# A nanobody against the helical face of a DUF2200 protein

A leucine on a helix of the target, a DUF2200 domain-containing protein, lay at the centre of this site, with the starting nanobody's aromatic side chains gathered around it. All structures and binding outcomes here came from computed predictions of the interface, not from measurement.

Target sequence: MASASRRGPSGAPAHRPLNRASMDKKPRIFTMSFGSVYPLYVQKAAKKGRTKEEVDEIVAWLTGYSGAQLQRAIDAAVDFETFFAHAPRMNPNAGLITGVVCGVRVEDVADPLMQKIRYLDKLIDELAKGKKMASILRQ

Starting nanobody: EVQLVESGGGLVQPGGSLTLSCAASGFPSSPYEMAWYRQAPGKKRELVAYIFSSGMTYYMKSVKGRFTISRDNAKNSVYLQMNSLRAEDTAVYYCAASSSVTIVDYWGQGTLVTVSS

Modelled complex:
């Protein structure tokens, strides 16, 4: 009866990728059509006398979508995840957007996509509350 | 603890009418806005109608003039009156409670509407 003890090189603790189940709270908004929500932004702004053109300017400032690119994304029914993933250029000043919308401080949002959605929400909320475009479009 | 319970779905012929109801309970405050969404097989869930806290309403283009969303805050209920139904209105319809236009905080389980001869 032989027993052998083998000692190989000690392995570092394996890098364990994040468990998908622990990150499975993908909000449904990520897979909903951006174009289904965009008219709500316009109507919210219009209630306060603000224009579709101002909404489009905010979207362009935040994401780099021109009016034509924005309309194509709306017509193609791209979801929010795709909309932001294909944004021509997220504004480098987006990090200057702070404050609360829907009970959540936007600078504290951990998920990068949710934060981008909350940035847009915050800017439209400011428009609907009567802020001037120069204040909304952070410098 | 928030619960949204839809009812009123079923089979209906083209040109017919149907009323969907959604009873909401367990909300911690009154500021939620309410909406109806629908999802046909193989399609993404799409907004059908939205009612803002102000009472202002929005409808998707294909249902405007045929559908009416209404809300009874005393009963915590929202309704969707669907008239002049068409085959393309066939879908599972979901009640939703939203803290903002981009944030649906709660979904109902859905009620099936089938428009077929």
């Amino acid at each position: 009866m032989a027993s052998a003890s083998r000692r190989g090189p000690s392995g570092a603790p394996a890098h364990r990728p994040l468990n998908r189940a622990s990150m499975d709270k993908k909000p449904r908004i990520f897979t909903m059509s951006f174009g289904s929500v965009y008219p709500l932004y316009v109507q919210k702004a219009a209630k306060k006398g603000r224009t579709k053109e101002e909404v489009d300017e905010i979207v362009a400032w935040l994401t780099g979508y021109s009016g034509a690119q924005l309309q194509r994304a709306i017509d193609a029914a791209v979801d929010f995840e795709t909309f932001f993933a294909h944004a021509p250029r997220m504004n480098p000043n987006a990090g200057l957007i702070t404050g609360v919308v829907c009970g959540v401080r936007v600078e504290d949002v951990a998920d990068p996509l949710m934060q981008k959605i909350r940035y847009l929400d915050k800017l439209i909320d400011e428009l609907a509350k009567g802020k001037k475009m120069a204040s909304i479009l952070r410098q | 603890e928030v619960q949204l319970v839809e009812s009123g779905g079923g089979l209906v012929q083209p040109g017919g009418s149907l009323t969907l109801s959604c009873a909401a309970s367990g909300f911690p405050s009154s500021p939620y806005e309410m909406a109806w969404y629908r999802q046909a097989p193989g399609k993404k869930r799409e907004l059908v109608a939205y009612i803002f806290s102000s009472g202002m309403t929005y409808y998707m283009k294909s249902v405007k003039g045929r559908f009416t969303i209404s809300r009874d805050n005393a009963k915590n209920s929202v309704y969707l009156q669907m008239n002049s139904l068409r085959a393309e209105d066939t879908a599972v319809y979901y009640c939703a409670a939203s803290s903002s236009v981009t944030i649906v905080d709660y979904w109902g389980q859905g009620t099936l509407v089938t428009v077929s001869s």

Numbering ran sequentially along each chain, without an antibody scheme. The binder's CDR2 loop covered that leucine, target Leu40, while CDR3 reached toward target Tyr41, Ile117 and Asp121. The framework met target Arg28, Met32 and Asp79.

## The CDR2 aromatics

The first variant, Tyr58Leu, replaced a ring that rested on target Pro39 and Leu40. Its predicted effect on affinity was detrimental. No reliable pose emerged, so its contacts were unknown; perhaps a branched, wholly nonpolar side chain fitted this spot poorly.

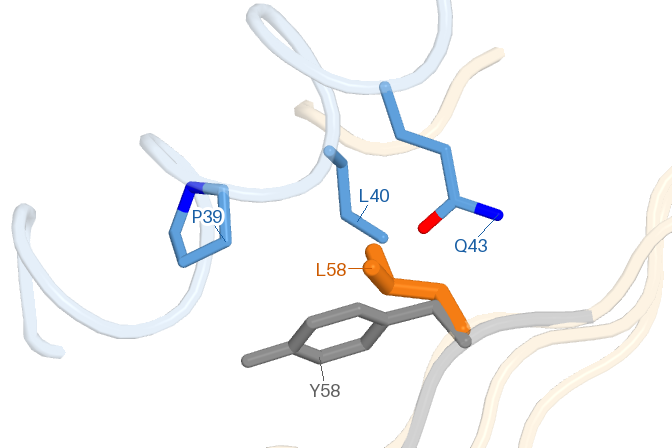
Tyr58Leu laid onto the earlier pose, with the old side chain gray, the new one orange, and target Pro39, Leu40 and Gln43 blue. Each close-up shows one of several predicted models, with close polar atoms joined by dashes; the text counts only contacts that most of the models share.

Tyr58Thr exchanged the same ring for a small polar side chain. It amounted to a downgrade in predicted binding. Its placement was also uncertain, but threonine, which branches close to the backbone, may have lacked the reach to cover target Leu40.

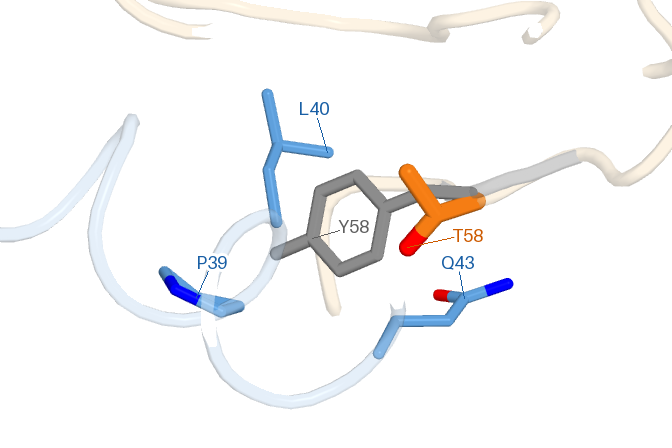
Tyr58Thr laid onto the earlier pose, beside target Pro39, Leu40 and Gln43.

Phe52Met put a flexible chain in place of another ring touching target Leu40. With the starting design as the baseline, it lowered predicted affinity. The model settled on no clear arrangement. A rigid, flat ring probably offered the leucine a better surface.

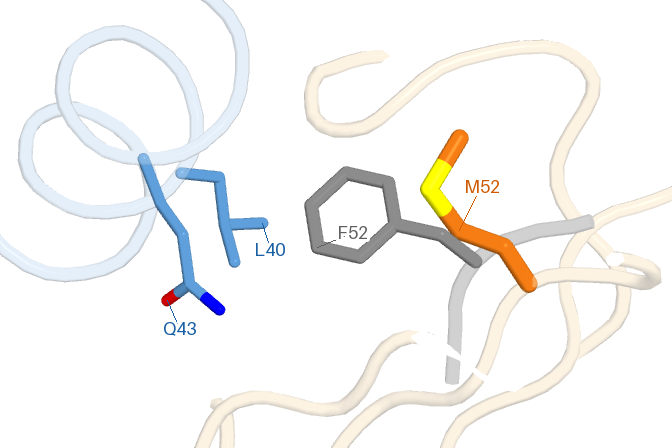
Phe52Met laid onto the earlier pose, beside target Leu40 and Gln43.

Tyr50Thr shortened a neighbouring side chain that also lay against target Leu40. Set against the starting design, this variant was predicted to bind more weakly. It gave no dependable pose, and losing the ring may have left the leucine less well covered.

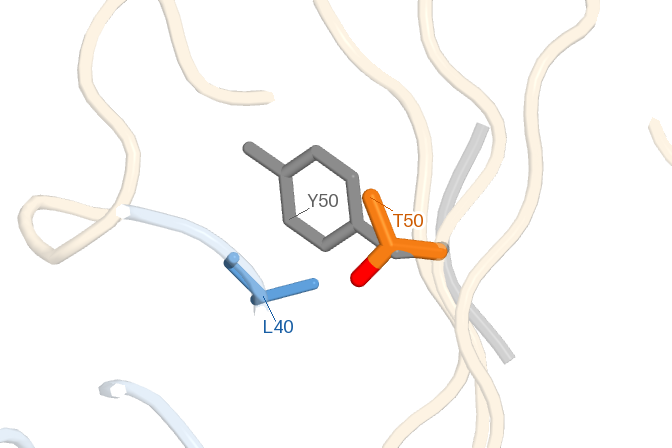
Tyr50Thr beside target Leu40.

## The CDR3 tip

Thr102Phe enlarged a residue that nestled among target Ile29, Tyr41, Phe80 and Ile117 and hydrogen-bonded to target Asp121. With this replacement introduced, binding was expected to weaken. New contacts could not be assigned, but phenylalanine has no hydroxyl to offer the aspartate and may have crowded the pocket.

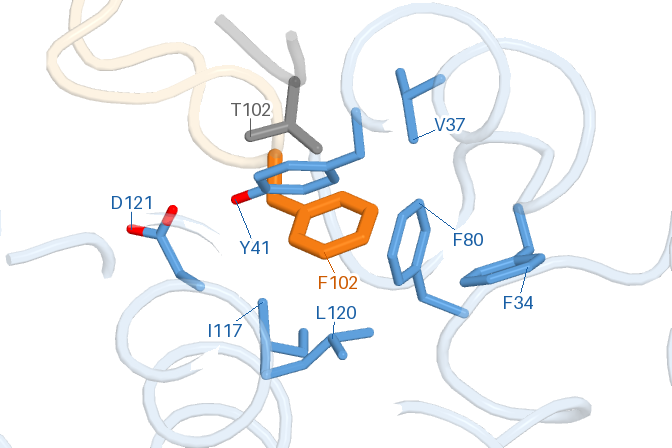
Thr102Phe among target residues including Tyr41, Phe80, Ile117 and Asp121.

Ser99Trp placed a bulky ring where serine had touched Cys102, in a target loop. The computed effect on affinity was unfavorable, leaving the start as the best design so far. With no trustworthy pose, one could only suggest that this part of CDR3 preferred a small polar residue.

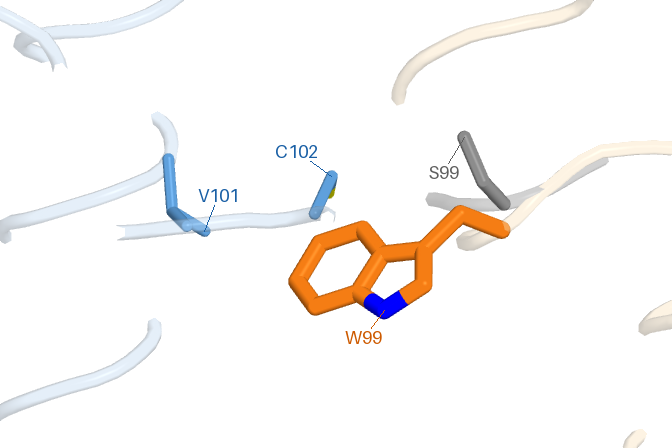
Ser99Trp laid onto the earlier pose, beside the target's Val101 and Cys102.

## The rim and the neighbouring loops

Ser54Asp added a negative charge at a CDR2 position with no steady target contact. It was an upgrade to predicted binding and was carried forward. The pose shifted, and Asp54 just grazed target Lys47, suggesting help from the attraction of opposite charges.

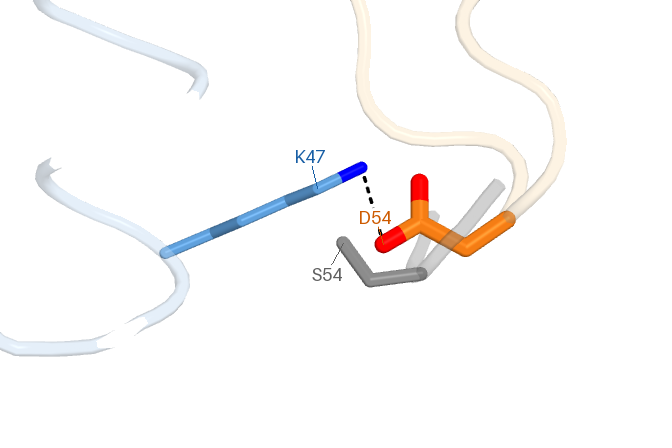
Ser54Asp near target Lys47.

Ser99Ala removed the hydroxyl from a serine that now only brushed target Cys102. Relative to the best design so far, it lowered modelled affinity. The pose was unresolved. Since both a larger and a smaller residue fared worse, the hydroxyl may have helped shape the loop.

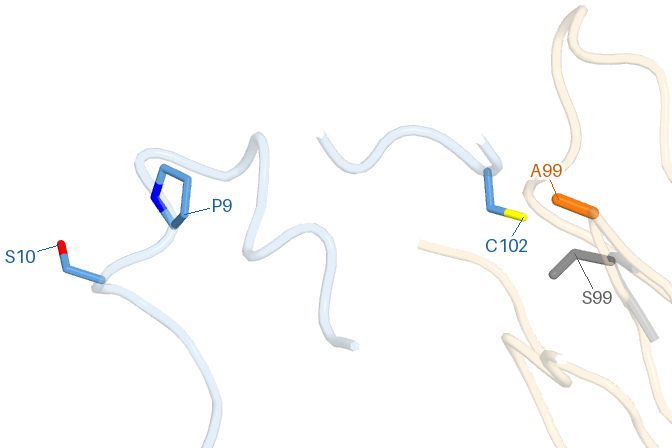
Ser99Ala with target Pro9, Ser10 and Cys102.

Tyr50Val swapped the ring on target Leu40 for a small hydrophobic group. Compared with the best design so far, the variant was predicted to bind far more weakly. It could not be placed reliably. Together with the threonine result, this suggested that a short side chain, polar or not, could not stand in for the ring.

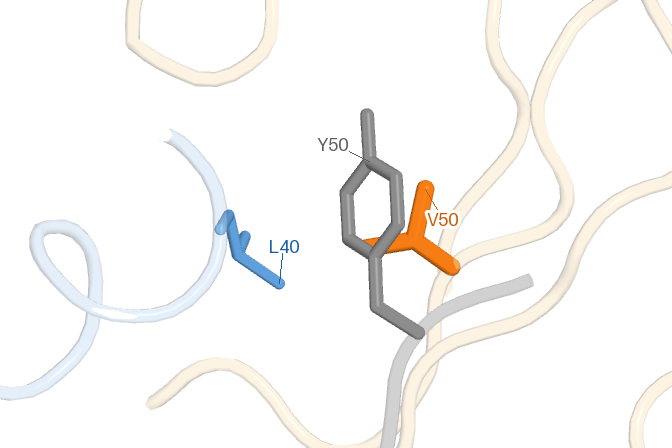
Tyr50Val beside target Leu40.

Pro31Ser changed a CDR1 residue that made no lasting contact with the target. Once it was introduced, binding was predicted to improve, and it was kept. Ser31 made no steady contact either, but the pose moved and binder Thr102 lost its packing against target Tyr41. These contacts did not explain the gain, though a freer backbone may have contributed.

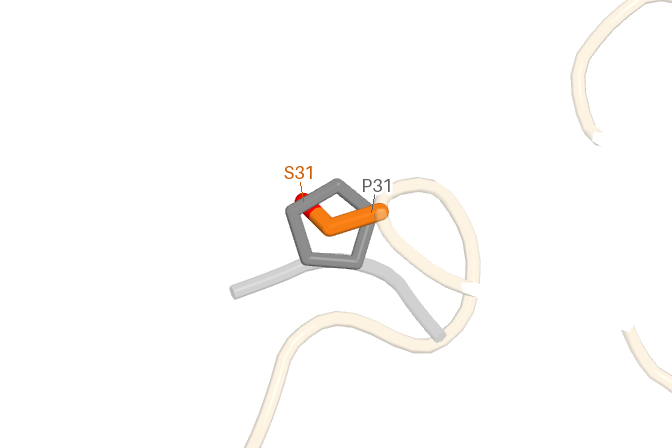
Pro31Ser, with no target residue close enough to draw.

## Along the central target helix

Met56His/Val101Tyr altered a CDR2 methionine lying against target Gln43 and Lys47, and a CDR3 valine fitted against target Val37, Leu40 and Tyr41. The predicted effect on affinity was strongly detrimental. No credible pose remained. Tyrosine may have been too large for the valine's niche, but neither replacement was tried alone.

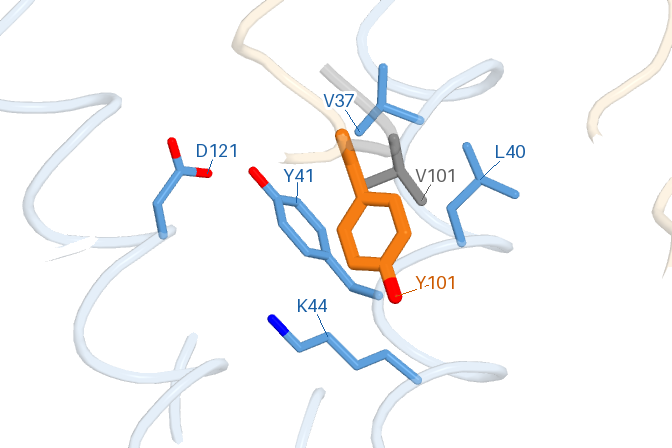
Val101Tyr among target Val37, Leu40, Tyr41, Lys44 and Asp121.

Thr102Trp replaced a threonine that now touched target Ile29, Phe80 and Ile117 and hydrogen-bonded to target Arg118 and Asp121. It counted as a large downgrade in computed binding. Its contacts were uncertain, but, as with phenylalanine, added bulk and lost hydrogen bonding were likely causes.

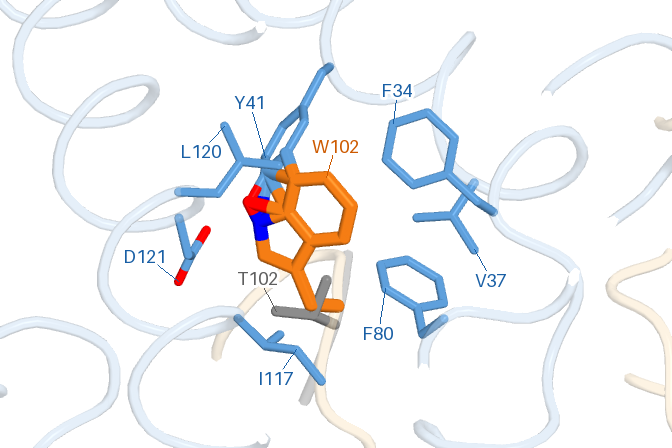
Thr102Trp among target residues including Tyr41, Phe80, Ile117 and Asp121.

Tyr58Glu put an acidic side chain where the ring met target Pro39, Leu40 and, by now, Gln43. It left predicted affinity about level with the best design so far and was not kept. The pose shifted, with Glu58 still against target Pro39 and Leu40. A ring was therefore dispensable in this design. Glutamate's unbranched stem and polar tip may have suited the spot better than leucine or threonine, although those were tried in an earlier design.

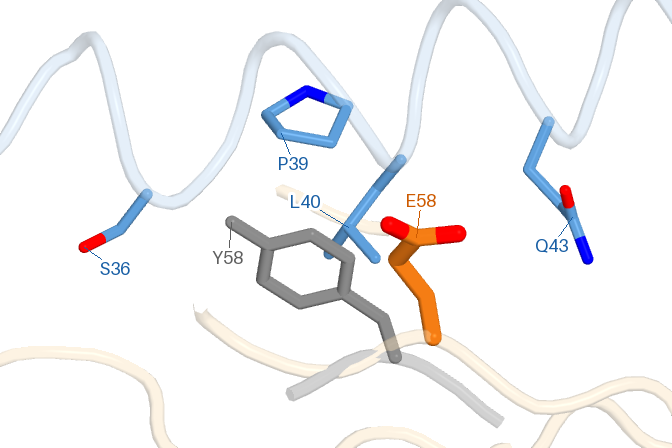
Tyr58Glu beside target Ser36, Pro39, Leu40 and Gln43.

Phe52Gln traded a ring on target Leu40 for a polar amide. Versus the best design so far, this variant was expected to bind much more weakly. No firm pose was found. As with methionine, loss of the flat aromatic surface was a plausible reason.

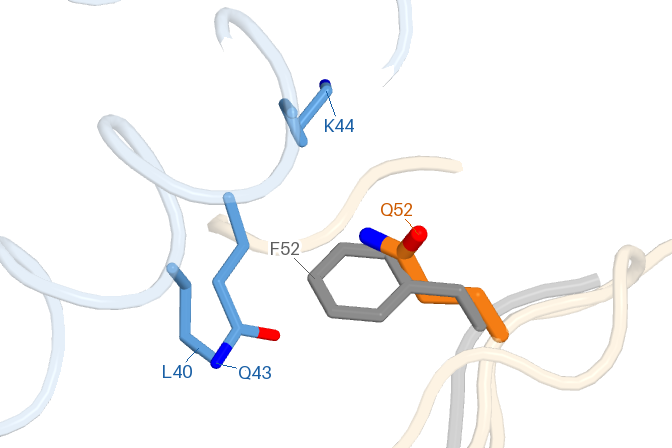
Phe52Gln laid onto the earlier pose, beside target Leu40, Gln43 and Lys44.

Glu33Asp/Tyr58Glu shortened a CDR1 acid that had no steady target contact and again replaced the ring on target Pro39, Leu40 and Gln43. With both introduced, predicted binding improved greatly, and both were carried forward. Glu58 kept the ring's contacts and added a hydrogen bond to target Gln43. In the framework, binder Lys44 gained contact with target Thr31, while binder Leu47 left target Leu40.

Because Tyr58Glu alone had been neutral, the gain appeared to need Glu33Asp, either by itself or in concert with Glu58. Asp33 made no steady contact, so its influence was probably indirect.

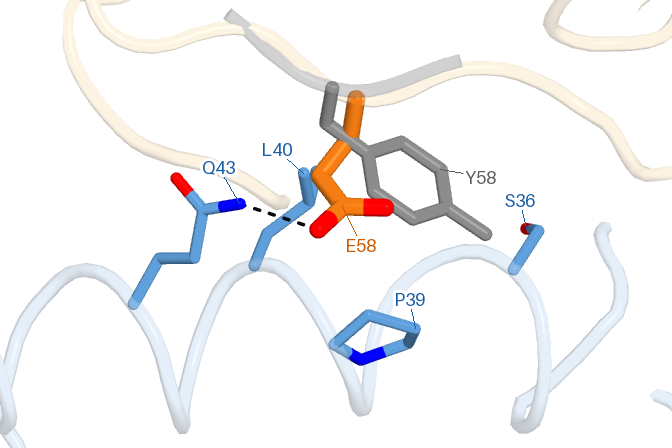
Tyr58Glu in the paired variant, beside target Ser36, Pro39, Leu40 and Gln43.

## Across CDR2 and CDR3

Thr57Val/Thr102Asp changed two threonines. Binder Thr57 had hydrogen-bonded through its backbone to target Gln43, while binder Thr102 touched target Ile29 and Ile117 and hydrogen-bonded to target Arg118 and Asp121. The modelled effect on affinity was severely detrimental. The pose was undetermined. A new negative charge beside target Asp121 could have been repelled, but the two replacements' effects could not be separated.

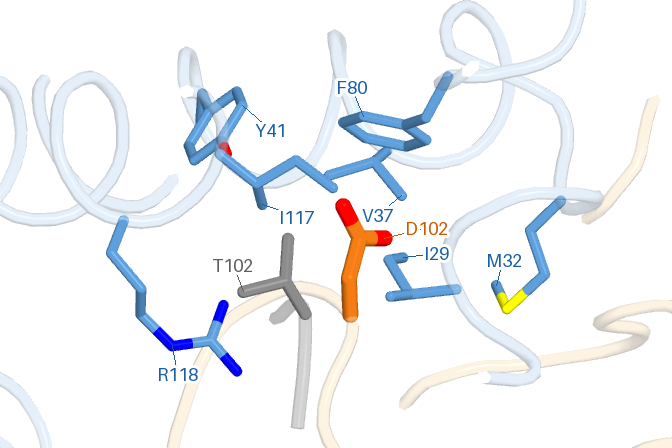
Thr102Asp laid onto the earlier pose, among target residues including Ile29, Tyr41, Ile117 and Arg118.

Ser98Leu added hydrophobic bulk at a CDR3 position without a stable target contact. It proved an upgrade in predicted binding and was retained. Leu98 had no steady contact either, but binder Trp107 regained its packing against target Met32, and binder Met56 lost touch with target Lys47. The leucine may have acted by adjusting how the loop sat.

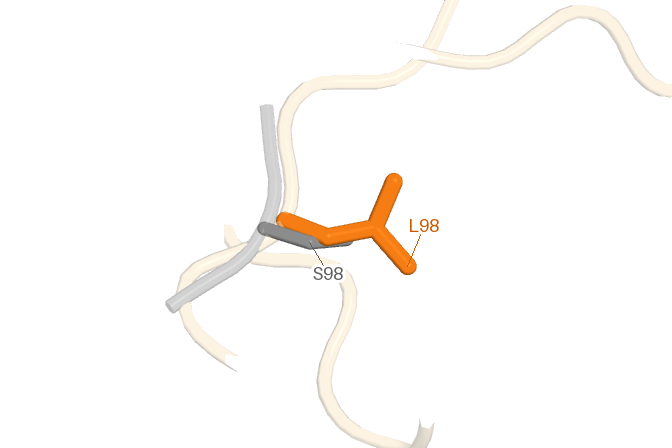
Ser98Leu, with no target residue near enough to draw.

Tyr50Phe/Glu58Asn removed the hydroxyl from a ring on target Leu40 and replaced the glutamate spanning target Pro39, Leu40 and Gln43 with a shorter amide. This variant and the best design so far were predicted to bind about equally, so it was not kept. Phe50 still covered target Leu40. Asn58 lost target Pro39 but kept Leu40 and the hydrogen bond to Gln43, and binder Met56 again met target Lys47. Preserving the ring and the hydrogen bond may have sufficed, although opposing effects could have cancelled.

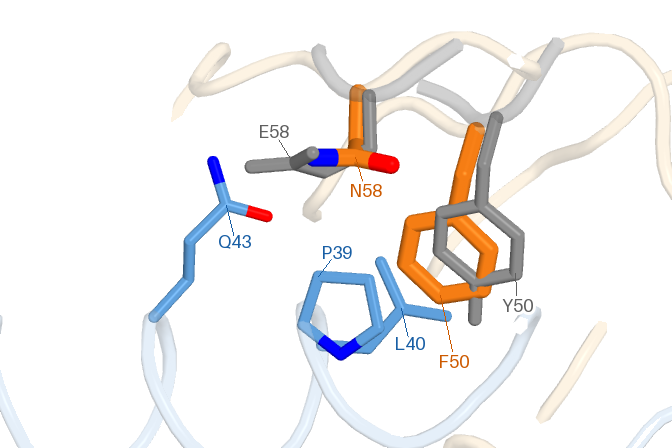
Tyr50Phe/Glu58Asn beside target Pro39, Leu40 and Gln43.

## The whole interface

The best design overall carried Pro31Ser/Glu33Asp/Ser54Asp/Tyr58Glu/Ser98Leu and was predicted to bind far better than the start. Its interface was modelled with confidence and included a salt bridge from binder Asp54 to target Lys47.

Final nanobody: EVQLVESGGGLVQPGGSLTLSCAASGFPSSSYDMAWYRQAPGKKRELVAYIFSDGMTEYMKSVKGRFTISRDNAKNSVYLQMNSLRAEDTAVYYCAALSSVTIVDYWGQGTLVTVSS

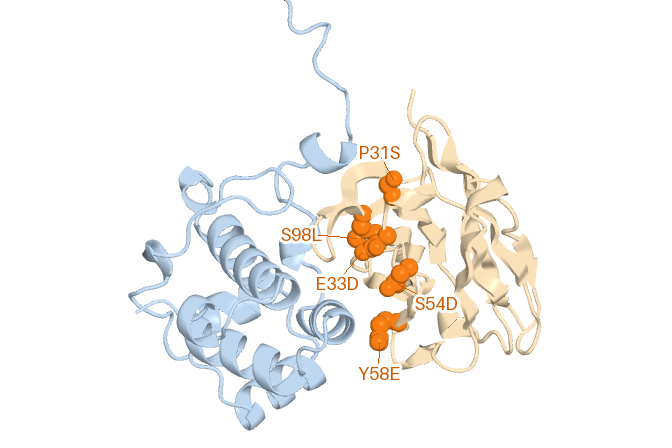
The final complex, with the target pale blue, the binder pale orange, and side chains that differ from the start as orange spheres.

The predictions favored aromatic rings at binder positions 50 and 52 against target Leu40, with binder Val101 packed alongside. At binder position 102 they favored threonine, small enough to fit by target Ile29 and Ile117 and able to hydrogen-bond with target Arg118 and Asp121. Further along the interface, they favored an acid at binder position 54 facing target Lys47 and accepted a polar side chain at 58 that reached target Gln43, which the binder's Thr57 backbone also engaged. In the framework, Tyr37 and Trp107 covered target Met32, and Lys44 paired with target Asp79. Binder Ser31, Asp33 and Leu98 belonged to the favored design despite having no steady target contact.

The predictions disfavored removing the rings at binder positions 50 and 52, placing large aromatics at 102, putting leucine or threonine at 58, and exchanging Ser99 for alanine or tryptophan. Tyrosine at binder position 101 and aspartate at 102 also looked risky, though each was tried only alongside another replacement.